User: The target is a Knr4/Smi1-like domain-containing protein from Eikenella.

Target sequence: METKLQVLKPAKIFGDPNELANFRFANGRGFPASYQRFATQYGWGRSLGNYLVYIPASPHYCDSWQQARAAVKSSYIADLDEYEGFFSAQHVCLMGRMECFAKSETGTYLFWDIESRPSHDEFDIYAFDFREEPFLIGRSLDEVWLKLTRESDATAALRAAPRQAVFEGFDSIS

Starting binder: RAYTEEEIDAIAEQLRAYHERRVRRQRAEFRKHARTPERLAAVDAHFAGRKPAFDRALRRYRRRLRR

Predicted complex (target, then binder):
């Protein structure tokens, strides 16, 4: 089920359908269908007034999915070394499978569990902000948007009010 | 073997010091991109919540170290 966002301003930068369809993680899985639809339909911008979904634009941009993913993973792995023993074993195991694809502008990251299969073309999605254990927030990007735009376990876990289902595209990427 | 209380205190203090530096860097990063007073306030409120959450997690960790 698709969650429609009202476009307040169109984006200038979109995912390329062929590049999105052809990408594979090391485990052979491609991008989830809900993410591919989002990247081509909405593009680079602000969702729900707070969320930035990274687009695999030119990899030299620091806000490209390629660079953002790498930066978050490097920081995350360094934190595991510094916080040795602090995180639960389940959390550490999950971190080895997670791939970042979005963040809130207020400090929360969204990750795919790329070894999960809630459906044939989707991943489980986790929210993590280093305050609590990673929280399973949805099983597709559309479900994440649905949960964040109404009272749900996701808004309760994040201690946030439901947000408006809106999208505001950016003119450029850094 | 089992950690002494002094060893646990030292581990917890090193963790807290790292955590505080990490939080300061992140807060500065997110504040740079906050374009309105409302977004700045939201960033600050989020990062204010990081300390009690870390304190709870650290208490759990101390209990594990005492085993």

All structures and outcomes here are computational predictions, and none has been confirmed by experiment.

Does Y18F+F30K+R39E+A57E improve binding to the target?

Advisor: No, it makes predicted binding far worse. In the starting binder, Tyr18 hydrogen-bonds to target Asp79, Phe30 rests against target Lys103, Glu105 and Gly107, Arg39 forms a salt bridge with target Glu105, and Ala57 meets target Phe86. The variant cannot be placed reliably. Losing a hydroxyl, reversing a charge and putting charges at nonpolar contacts could each hurt, but their effects cannot be separated.

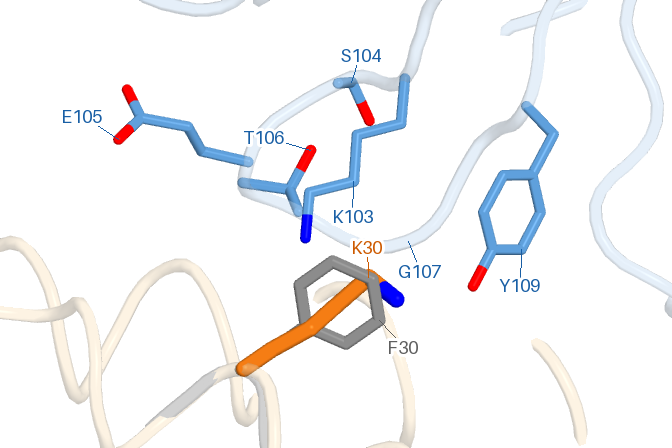
F30K, with the variant laid onto the earlier pose, showing the old side chain in gray, the new one in orange and target residues, including Lys103, Glu105 and Gly107, in blue. Here and below, any dashes link polar atoms that lie close in one sampled model; the description keeps to bonds found in a majority of the models.

User: Is F30Y likely to make the binder stickier toward the target?

Advisor: No, it is predicted to be less sticky. Tyrosine adds a hydroxyl to the ring that lies against target Lys103, Glu105 and Gly107. No dependable pose emerges, so the contacts do not explain the decline.

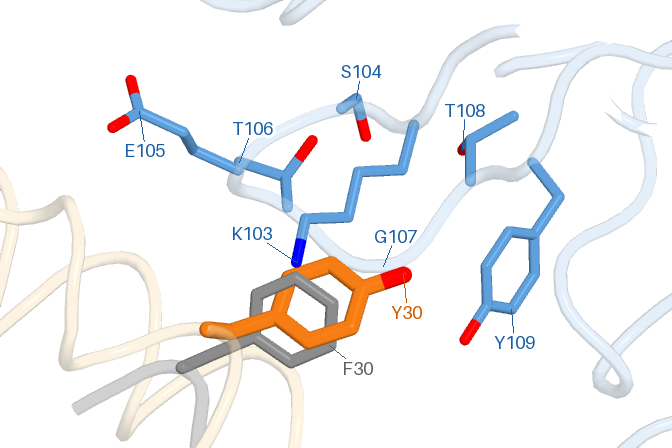
F30Y beside target Lys103, Glu105, Gly107 and Tyr109.

User: I only have budget for variants that improve binding. Does V43A qualify?

Advisor: It doesn't; predicted binding goes down. Val43, on the binder's second helix, only grazes target Glu105 and Thr106, and the variant's placement is uncertain. Such light contact explains little, though valine's branched side chain may support the surrounding packing in a way alanine cannot.

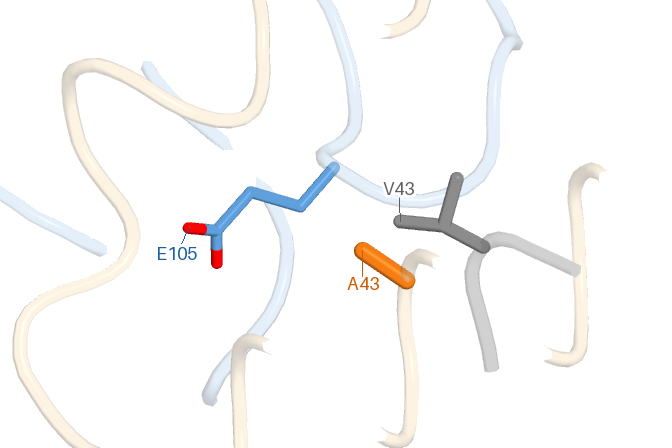
V43A near target Glu105.

User: Does the H19F variant retain less affinity for the target than the running best?

Advisor: Yes, it is predicted to retain less. His19, on the binder's first helix, both touches and hydrogen-bonds to target Tyr83. Phenylalanine keeps a ring but cannot make that bond. This may account for the loss, although there is no trustworthy pose to check it against.

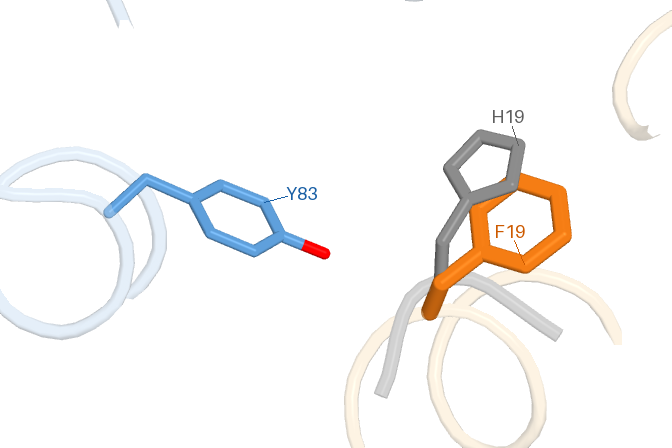
H19F next to target Tyr83.

User: Does L15D+F30L+H46R+F54V improve binding?

Advisor: No, modelled binding is far worse. Binder Leu15 and Phe54 help surround target Phe86, Phe30 lies by target Gly107, and His46 fits against target Thr106, Gly107, Asp129 and Arg131. The new contacts cannot be resolved. An aspartate in a hydrophobic patch, smaller side chains replacing rings, and an arginine near target Arg131 are all plausible liabilities, but none is isolated.

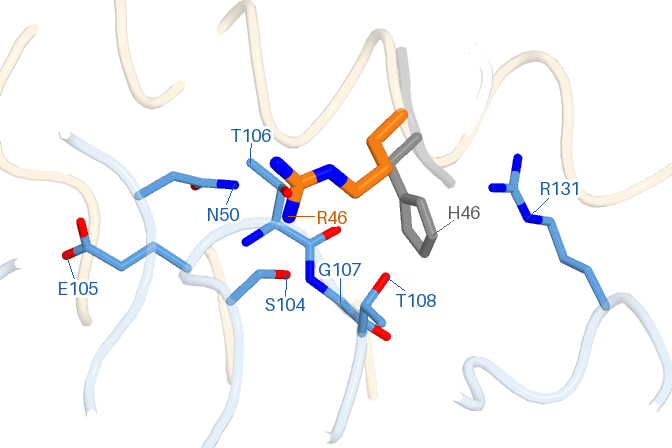
H46R, with the variant laid onto the earlier pose, near target Thr106, Gly107 and Arg131.

User: Is R39H likely to make the binder stickier?

Advisor: Yes, it is predicted to be stickier, and it becomes the running best. Arg39, on the binder's second helix, pairs with target Glu105 and bonds to the backbone of target Gly49, while pressing against the positively charged target Arg46. The shorter His39 lies against Glu105 and hydrogen-bonds to its backbone. Meanwhile Arg35, in the binder's loop, takes over the former arginine contacts. The gain may come from having both binder residues hold Glu105, since a positive charge still sits near target Arg46.

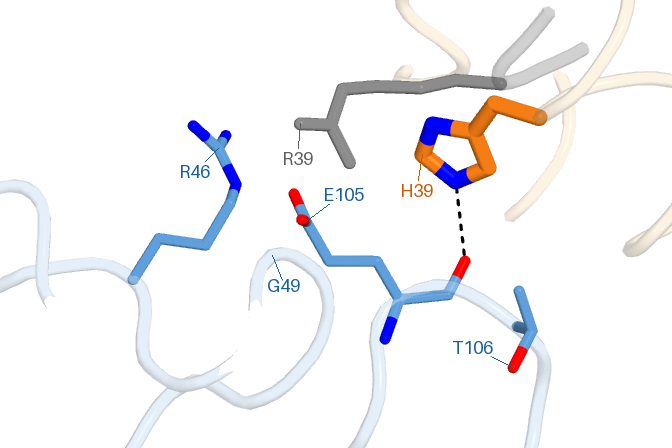
R39H with target Arg46, Gly49, Glu105 and Thr106.

User: With R39H carried forward, does Y61N earn a place in my budget?

Advisor: It doesn't; computed binding goes down. Tyr61, late in the binder's second helix, covers target Gly85 and Phe86, whereas asparagine only brushes target Glu84 and Gly85. Binder Leu58 also loses touch with target Phe86, and binder Phe30 with target Tyr109. A small polar side chain probably cannot replace the ring's broad surface against this target loop.

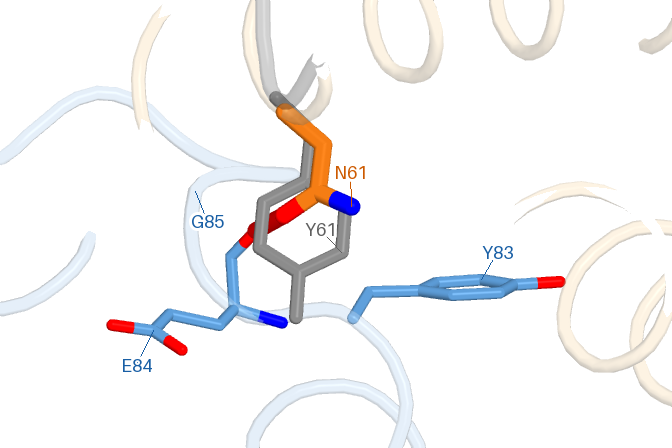
Y61N, with the old binder laid onto the new pose, near target Tyr83, Glu84 and Gly85.

User: Does H46N retain less affinity than the running best?

Advisor: No, predicted affinity is about the same, and the binder keeps His46. Histidine lies against target Thr106, Gly107, Asp129 and Arg131 and hydrogen-bonds to Arg131. Asparagine gives up that packing but bonds to Arg131 and the Thr106 backbone, with small contact shifts elsewhere. The new polar contacts may offset the lost surface.

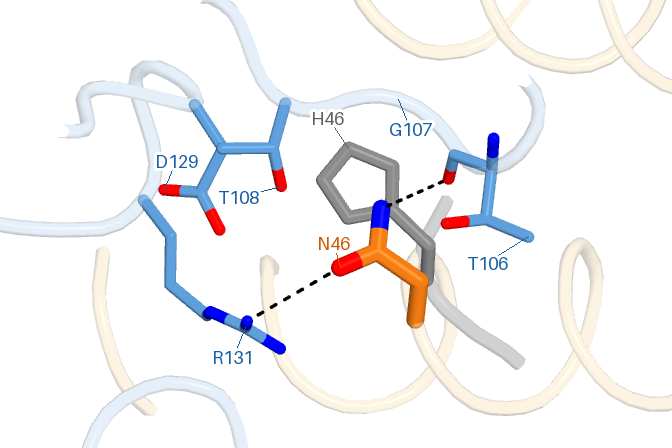
H46N among target Thr106, Gly107, Asp129 and Arg131.

User: Does R59A improve binding to the target?

Advisor: No, it is predicted to be roughly neutral and is not kept. Neither arginine nor alanine at this position on the binder's second helix makes lasting contact with the target, which fits the lack of change.

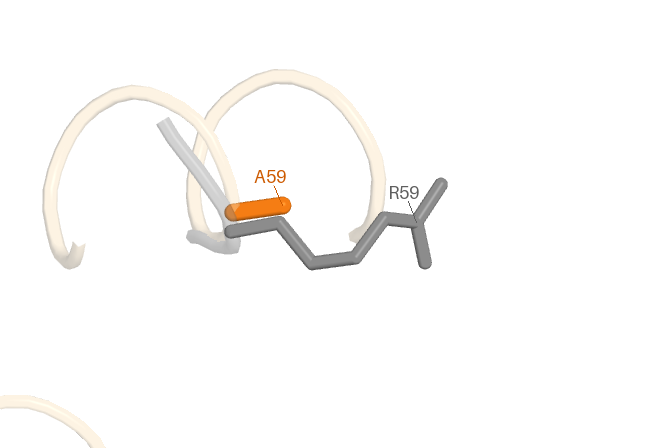
R59A, with no target residue close enough to be drawn.

User: Is R35W likely to make the binder stickier?

Advisor: No, it is expected to be far less sticky. Binder Arg35 forms a salt bridge with target Glu105 and a hydrogen bond to the backbone of target Gly49. Tryptophan loses both and keeps only the contact with target Arg46, while binder Arg50 slips away from target Phe130. The arginine's polar links appear to be worth much more than relief from the neighboring like charge.

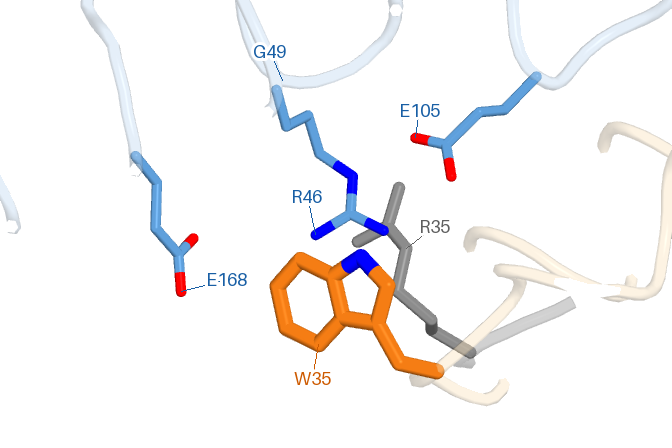
R35W near target Arg46, Gly49 and Glu105.

User: My budget covers only gains in binding. Does A42E qualify?

Advisor: It doesn't; predicted binding is flat, so the running best stays. Ala42, on the binder's second helix, hardly reaches target Thr106. Glutamate settles against it and adds a salt bridge with target Arg163. The cost of pulling charged groups away from water may cancel what the pairing gains.

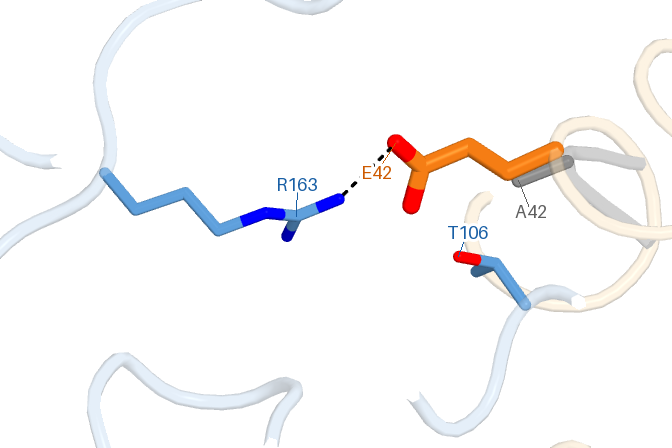
A42E with target Thr106 and Arg163.

User: Does Q14R+R22K+F30Y+A42E retain less affinity than the running best?

Advisor: No, it is predicted to hold more, and all four substitutions join R39H in the running best. On the binder's first helix, Gln14 has no stable partner, while Arg14 engages target Glu82 through a salt bridge and a bond to its backbone. Lys22 keeps the salt bridge with target Asp79 but drops the hydrogen bond to target Ser75. Tyr30 stays against target Glu105, Thr106 and Gly107 but leaves target Tyr109, and Glu42 again pairs with target Arg163.

Binder Arg14 is a tempting explanation, but it is never tested alone. F30Y by itself hurts the starting design and A42E by itself is neutral, so the credit belongs to the combination.

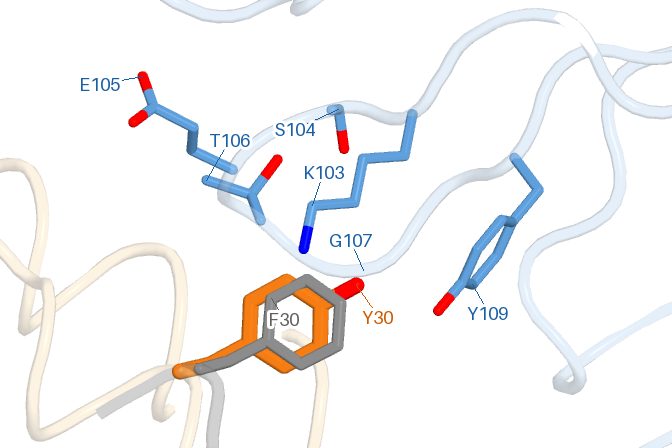
F30Y beside target Glu105, Thr106, Gly107 and Tyr109.

User: Does L15F+H39F+L58G+R64W improve binding?

Advisor: No, it makes predicted binding far worse. Binder Leu15 and Leu58 flank target Phe86, His39 bonds to the backbone of target Glu105, and Arg64 bonds to the backbone of target Gly85 and Phe86. The variant has no reliable placement. The new rings may crowd the interface or remove those bonds, and glycine tends to destabilize helices, but no single cause can be picked out.

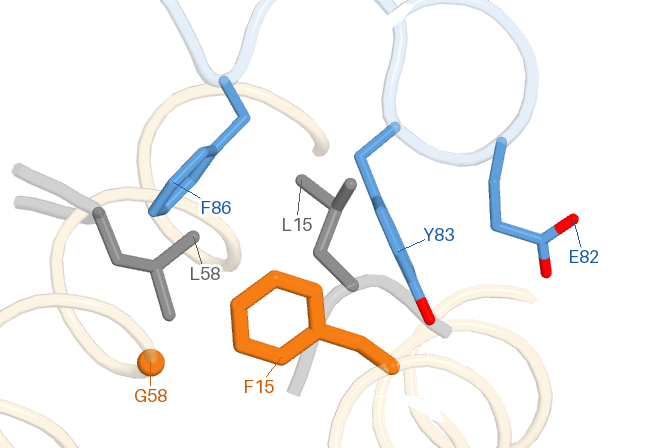
L15F and L58G near target Glu82, Tyr83 and Phe86.

User: Is L15V+Y18K+R35M+Y61V likely to make the binder stickier?

Advisor: No, it is modelled as far less sticky. Binder Val15 still reaches target Tyr83 but no longer Phe86. Lys18 trades a hydrogen bond to target Asp79 for a salt bridge with target Glu82. Met35 loses all of the arginine's target contacts, and Val61 stays against target Gly85 and Phe86 but loses the bond to the backbone of target Glu84. Other hydrogen bonds come and go. The loss at binder position 35 echoes R35W, though any of the substitutions could contribute.

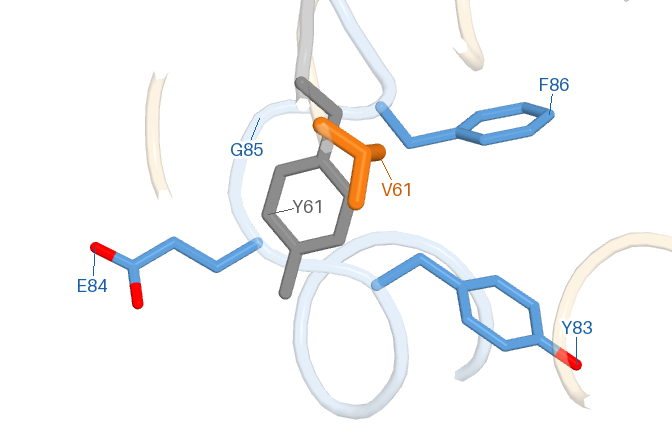
Y61V, with the old binder laid onto the new pose, beside target Glu84, Gly85 and Phe86.

User: Does E42Y qualify for a budget limited to better binders?

Advisor: It doesn't; predicted binding falls sharply. Binder Glu42 touches target Thr106 and pairs with target Arg163, and the tyrosine variant cannot be positioned with confidence. Because alanine does about as well as glutamate in the earlier design, the lost salt bridge is probably not the whole story. The bulky ring may fit poorly here.

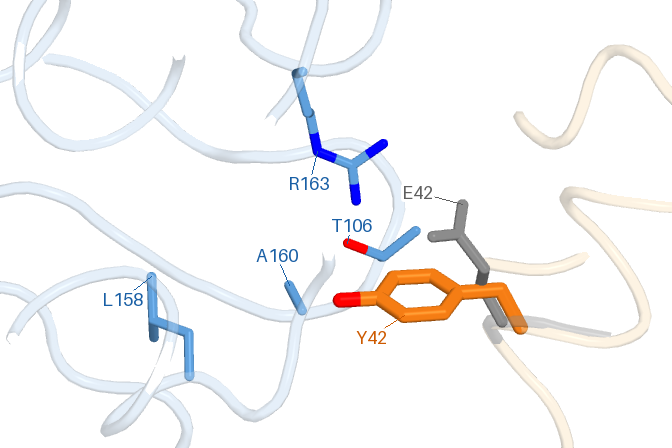
E42Y, with the variant laid onto the earlier pose, near target Thr106, Leu158 and Arg163.

User: Does L15F+R50Q+L58A+Y61E retain less affinity than the running best?

Advisor: Yes, it is predicted to retain far less. Binder Leu15, Leu58 and Tyr61 all contact target Phe86, while Arg50 bonds to the backbone of target Asp129 and lies along target Phe130 and Arg131. The variant's pose is unresolved. It may disturb both patches, by reshaping and charging the hydrophobic cluster and by shortening the reach of binder position 50.

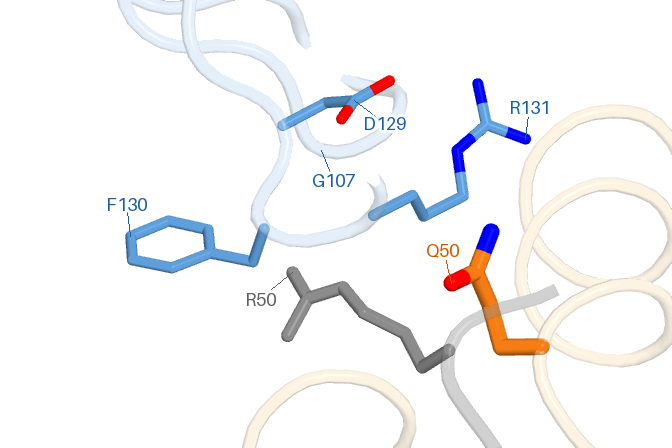
R50Q, with the variant laid onto the earlier pose, near target Asp129, Phe130 and Arg131.

User: Which design is best overall?

Advisor: The design carrying Q14R+R22K+F30Y+R39H+A42E is best. It is predicted to bind far better than the start, with a confidently modelled interface.

Final sequence: RAYTEEEIDAIAERLRAYHERKVRRQRAEYRKHARTPEHLAEVDAHFAGRKPAFDRALRRYRRRLRR

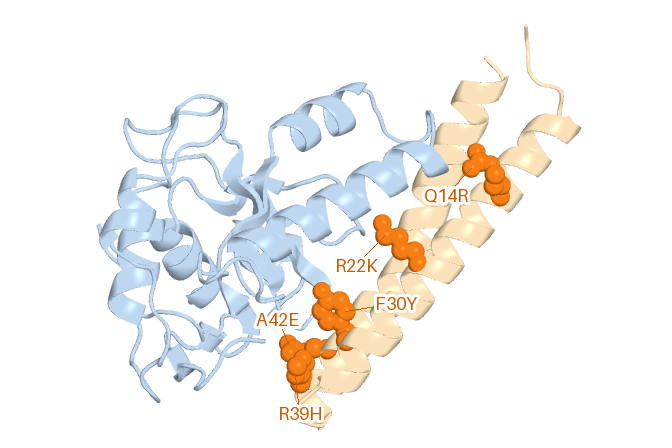
The whole final complex, with the target in pale blue, the binder in pale orange and the side chains that differ from the start as orange spheres.

User: What does this target want from a binder?

Advisor: The predictions favor a hydrophobic cradle for target Phe86, built from binder Leu15, Phe54, Ala57, Leu58 and Tyr61, with Arg64 bonding to the nearby target backbone. Of these, only Tyr61 is tested alone. Along the target helix bearing Asp79, Glu82 and Tyr83, the favored design offers positive charges at binder positions 14 and 22 and hydrogen-bonding rings at 18 and 19.

Around target Glu105, the predictions favor binder Arg35 together with His39, with valine preferred to alanine at 43. Binder His46 and Arg50 meet the target loop from Asp129 to Arg131, and asparagine also serves at 46. Binder position 42 accepts alanine or glutamate, while tyrosine at 30 appears in an improved design only alongside other substitutions.

They disfavor tryptophan at binder position 35, phenylalanine at 19, tyrosine at 42, asparagine at 61, and combinations that shrink, enlarge or charge the side chains around target Phe86.